Shaping a minibinder against a PadR family regulator

A tyrosine sits on a helix of our target, a PadR family transcriptional regulator from Actinomycetota, and one helix of a 94-residue minibinder lies across it. Around it are other aromatic rings, leucines, and a scattering of lysines and arginines.

Target sequence: MARSRSESLEFALLGLLSQDPLHGYELRKRLRTIFGPLRALSFSVLYPQLRRMTEVGLVEQESVPKGGRSKRTRLVYSITKKGKDRFDELTERISPAAWEDDNFEVHVAFFSPTSKRNRLRILEGRLRRLQERADILRADLDRSAVGLDKYLVEWRRHSLETAEREIAWLEEMINSERKS

Starting binder: GEEDRRLADELIEAAERLLKRGVENLTVDEVDDAYDALEDALNNRPLSPELFRDVQDAVAAVFAALEIVRGDGLTPEQRDRIQEEIDEWLRRRQ

That tyrosine is the target's Y47, met by Y35, E39 and L42 on binder helix 2. Aspartates on the same helix pair with target K66, R72 and R74, while binder helix 3 covers target Y25 and F43. All structures here are modeled, and each verdict on binding is predicted from them rather than measured. Every trial is compared with the reference, the best design so far.

Trial 1 is D29->E/V59->N. Binder D29, on helix 2, has no lasting contact with the target, and V59, on helix 3, rests against target F43. The calculation favors the pair, which enters the reference. E29 grazes target S70, and N59 hydrogen bonds to target R28. An amide oxygen suits an arginine, which may explain the gain, though neither mutation is tested alone.

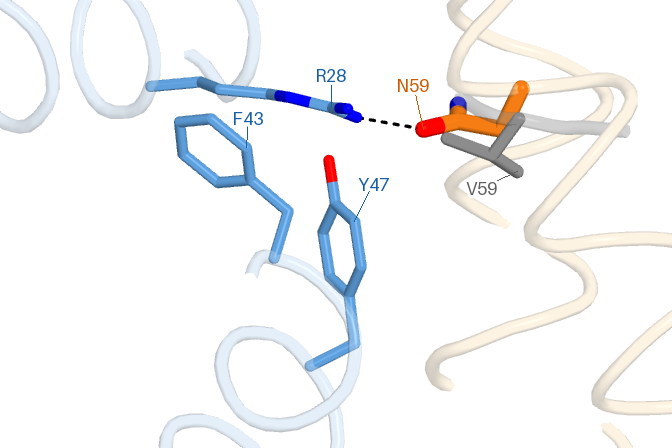
V59->N near target R28, F43 and Y47, with the old side chain gray, the new one orange and target residues blue. Only one of the repeated predictions is pictured each time, with dashes for its possible hydrogen bonds; a bond that most other predictions lack is treated as absent in the text.

Trial 2 is D32->T/L66->F. On helix 2, D32 forms salt bridges with target K66 and R74; on helix 3, L66 leans on target Y25. This variant is strongly disfavored and dropped. The model cannot place it reliably, so there are no new contacts to read. Lost charge pairing, an oversized ring, or both could be responsible.

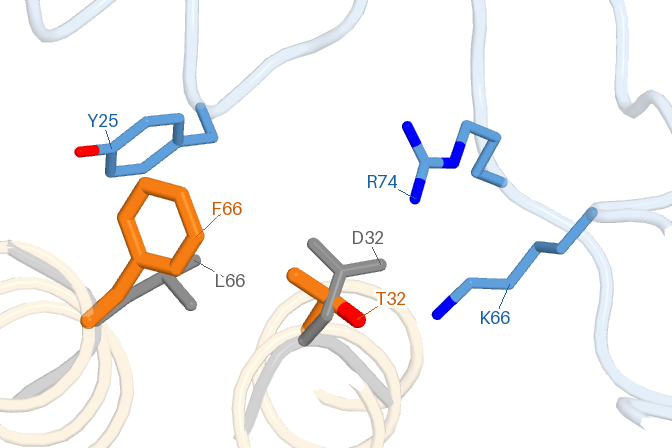
D32->T/L66->F laid onto the earlier design's pose, with target Y25, K66 and R74.

Trial 3, L66->K, changes only the leucine lying against target Y25. The calculation heavily disfavors it, and the reference stands. Again no dependable pose emerges. With both lysine and phenylalanine appearing in poorly ranked variants, this spot probably needs a nonpolar side chain of about leucine's size.

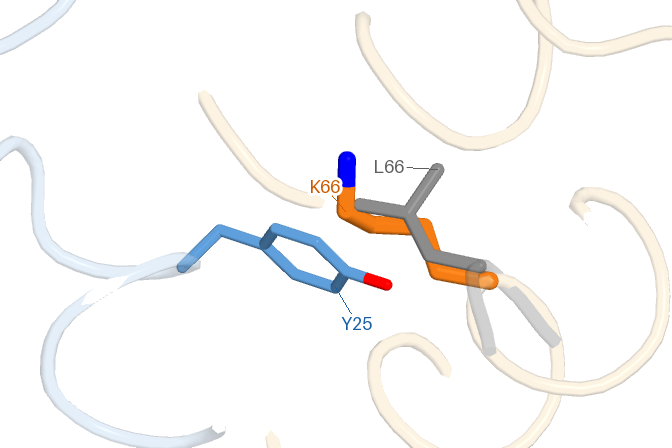
L66->K beside target Y25.

Trial 4 makes I82->N on helix 4, where the isoleucine has no regular target partner. It is favored and carried forward. N82 only brushes target R32. Elsewhere, binder N43 settles against target Y77 and binder E67 against target Y25, while binder D36 loses its salt bridge to target R74. The effect may be indirect, as the contacts offer no clear explanation.

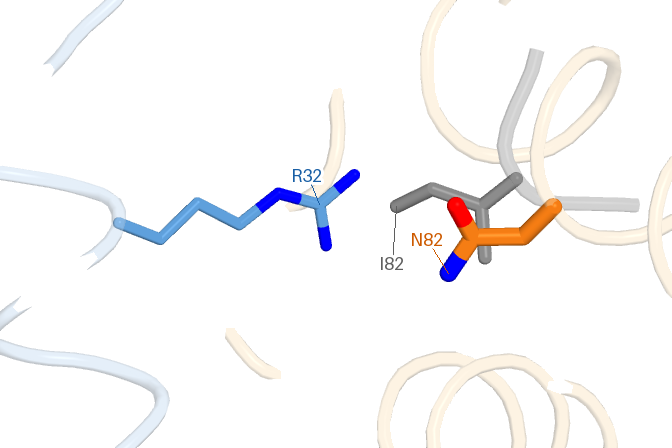
I82->N and target R32.

Trial 5 combines D32->H/L42->R on helix 2. In the reference, D32 pairs with target K66 and L42 touches target Y47. The result is strongly disfavored, so neither is kept. H32 lies against target Y25 and R74 without a salt bridge, and R42 still reaches Y47. Both variants lacking D32 fare badly, suggesting that its charge matters, but each carries another mutation.

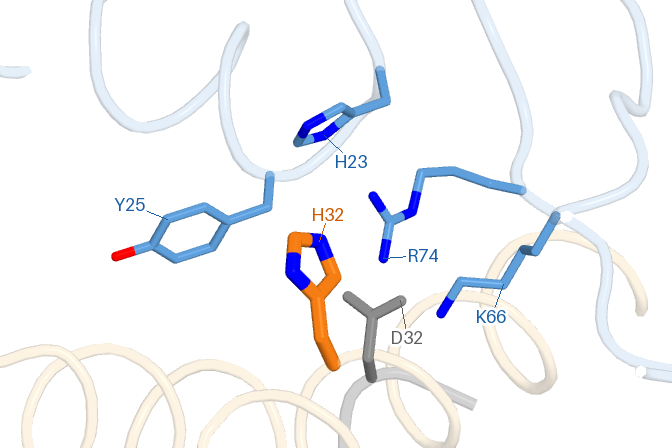
D32->H among target H23, Y25, K66 and R74.

Trial 6 is R70->K, at a helix 3 arginine resting on target Y25. The calculation has no real preference, and R70 stays. Lysine makes the same contact, presumably because it offers a similar long, flexible chain.

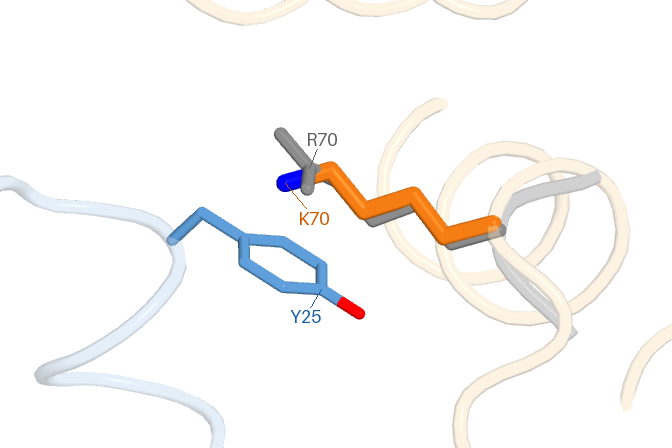
R70->K next to target Y25.

Trial 7, E67->R, alters a helix 3 glutamate that touches target Y25 and forms a salt bridge with target R32. It is disfavored and set aside. R67 still meets the tyrosine but brings a positive charge close to R32, likely turning attraction into repulsion.

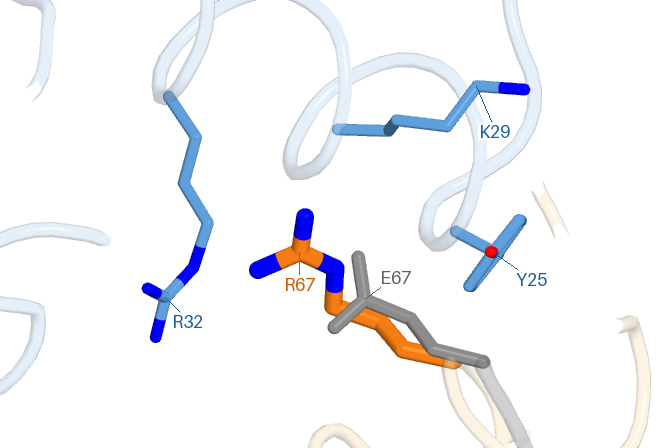
E67->R with target Y25, K29 and R32.

Trial 8 is N43->M, near the end of helix 2. The asparagine hydrogen bonds to target Q61 and Y77, touches L75, and has a backbone hydrogen bond to R51. The calculation strongly favors methionine, and this becomes the reference. M43 gives up those hydrogen bonds and nestles among target Y47, L50, R51, L75 and Y77. Nearby, binder E39 gains contact with target L75, and binder N44 bonds to target Q61. The pocket is largely hydrophobic, so a flexible, greasy side chain probably fills it better than a short amide.

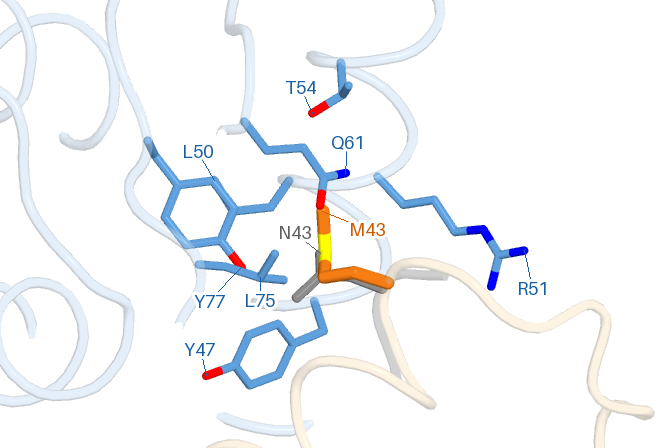
N43->M amid target Y47, L50, R51, Q61, L75 and Y77.

Trial 9 is E39->S/N59->Y. Binder E39 hydrogen bonds to target Y47 and Y77 and lies along L75, while binder N59 bonds to target R28. The pair is disfavored by a wide margin and discarded. S39 keeps only the bond to Y47. Y59 exchanges R28 for contact with target F43 and Y47, hydrogen bonding to the latter, and binder Y35 switches its own bond from Y47 to the target backbone. Either serine's shorter reach or the lost arginine partner could account for the drop.

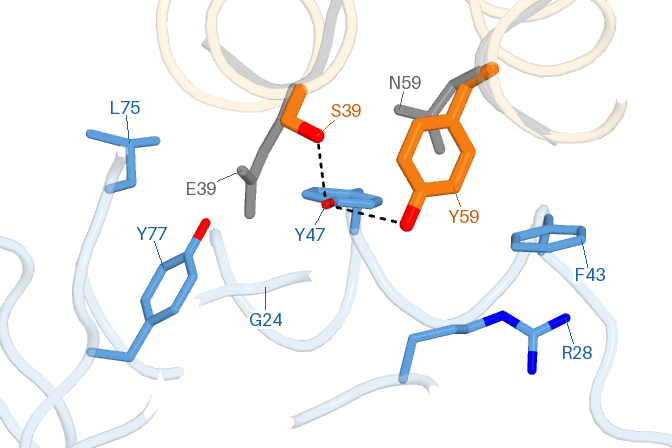
E39->S/N59->Y with target R28, F43, Y47, L75 and Y77.

Trial 10, M43->Q, replaces the methionine in the pocket beside target Y47. The calculation disfavors it, so M43 remains. Q43 touches target Y47 and L75 but no longer L50, R51 or Y77. Since glutamine is about as long as methionine, nonpolar character seems to matter beyond reach alone.

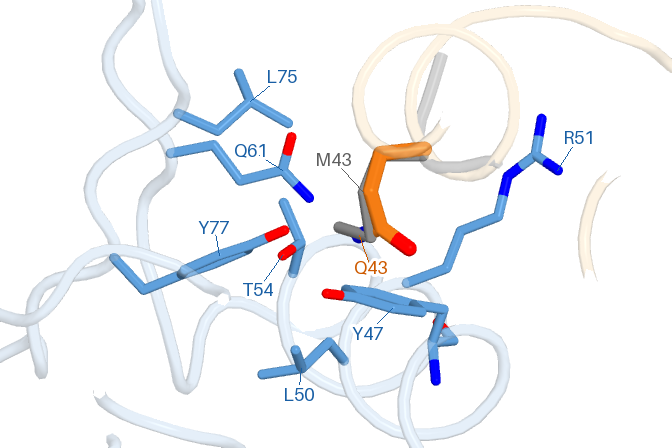
M43->Q amid target Y47, L50, R51, L75 and Y77.

Trial 11 is M43->E/P46->S, changing the same pocket residue and a loop proline that skims target R51. It is strongly disfavored, leaving the reference unchanged. E43 retains target Y47, L75 and Y77 and hydrogen bonds to Q61 and R51, but loses L50; S46 makes no persistent contact. Placing a charge in a greasy pocket is a plausible cost, although removing the proline may also loosen the loop.

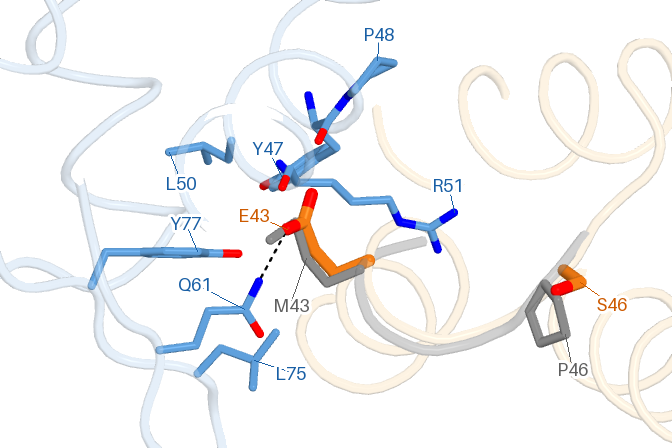
M43->E/P46->S with target Y47, P48, L50, R51, Q61, L75 and Y77.

Trial 12 makes R70->V. The binder's arginine lies on target Y25, close to the positive charge of target R74. Valine is neither favored nor disfavored, and is not adopted. It hardly reaches Y25. Lost packing and relieved repulsion may cancel, or the position may simply contribute little.

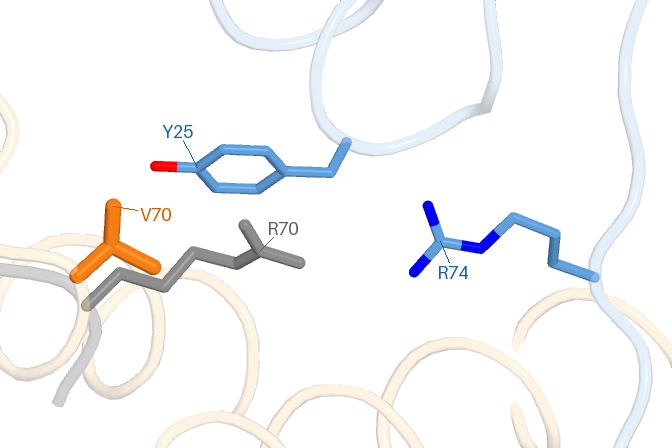
R70->V near target Y25 and R74.

Trial 13 is Y35->Q, at a helix 2 tyrosine that covers target G24 and Y25 and hydrogen bonds to Y47. The two designs come out about level, and Y35 stays. Q35 has only glancing contact with target R28 and Y47. The contacts do not explain why losing the ring costs so little.

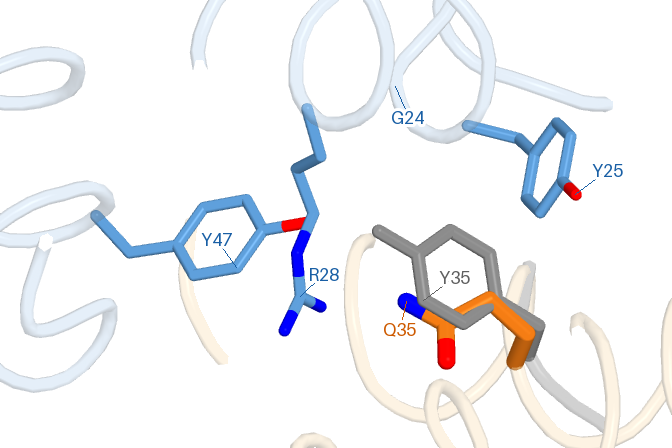
Y35->Q with target G24, Y25, R28 and Y47.

Trial 14 pairs E39->L/R45->Q. Binder E39 spans target Y47, L75 and Y77, and the loop residue R45 has a backbone hydrogen bond to target R51. The calculation disfavors the pair, and it is dropped. Q45 preserves the backbone bond, while L39 touches only Y47. Leucine cannot accept hydrogen bonds from the tyrosines, making it the likelier cause, though it is not tested separately.

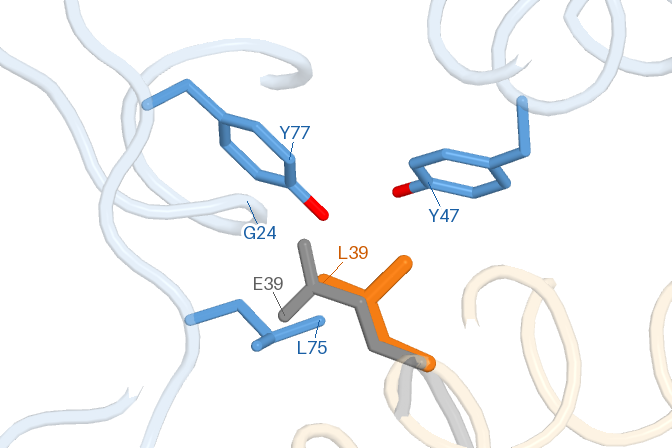
E39->L with target G24, Y47, L75 and Y77.

Trial 15, E67->D, revisits the glutamate that meets target Y25 and R32. The calculation is essentially indifferent, so E67 is retained. D67 keeps the salt bridge to R32 and hydrogen bonds to Y25. Taken with trial 7, this suggests that charge matters more here than length.

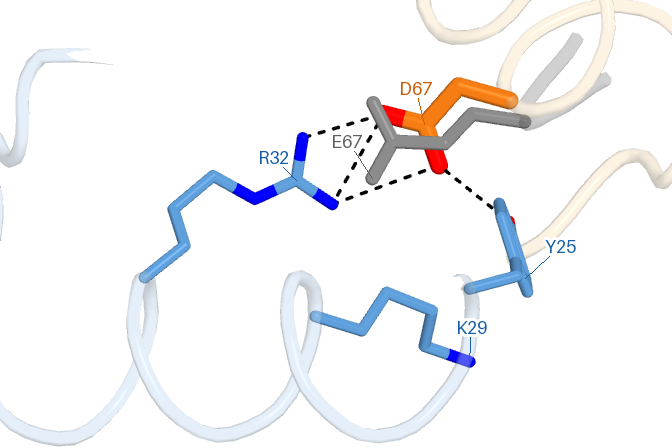
E67->D with target Y25, K29 and R32.

Trial 16 is M43->I/N44->L, replacing the pocket methionine and its helix 2 neighbor, which hydrogen bonds to target Q61. The variant is disfavored and not kept. I43 still contacts target Y47, L50, L75 and Y77, with a backbone bond replacing the packing against R51. L44 trades Q61 for L75. Branched isoleucine may fit less snugly, or the missing bond to Q61 may matter.

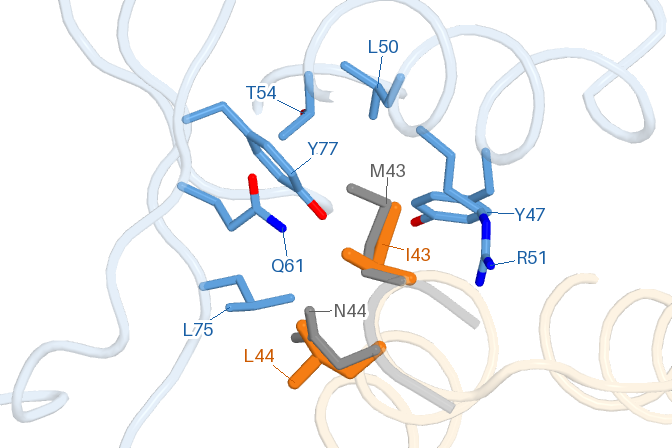
M43->I/N44->L amid target Y47, L50, R51, Q61, L75 and Y77.

The best design overall is the reference from trial 8. It carries D29->E/N43->M/V59->N/I82->N, has a confidently modeled interface, and is strongly favored over the start.

Final binder: GEEDRRLADELIEAAERLLKRGVENLTVEEVDDAYDALEDALMNRPLSPELFRDVQDANAAVFAALEIVRGDGLTPEQRDRNQEEIDEWLRRRQ

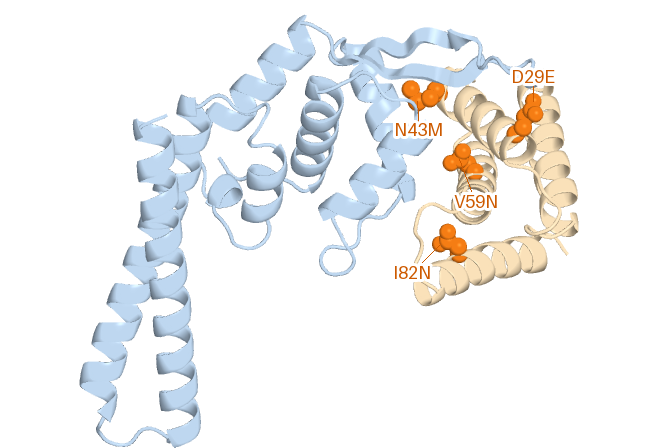
The final complex, with the target pale blue, the binder pale orange and side chains that differ from the start as orange spheres.

The predictions favor a binder with methionine at position 43, filling the pocket of target Y47, L50, L75 and Y77, and leucine at 66 against target Y25. They favor an acid of either length at 67, facing target R32, and, for unclear reasons, asparagine over isoleucine at 82. Paired mutations give more tentative support to binder D32 beside target K66 and R74, binder E39 between target Y47 and Y77, and binder N59 at target R28, introduced together with E29. Binder positions 35 and 70 tolerate the substitutions tried. The things to avoid, by these calculations, are polar or charged side chains at binder position 43 and positive charges at 66 or 67.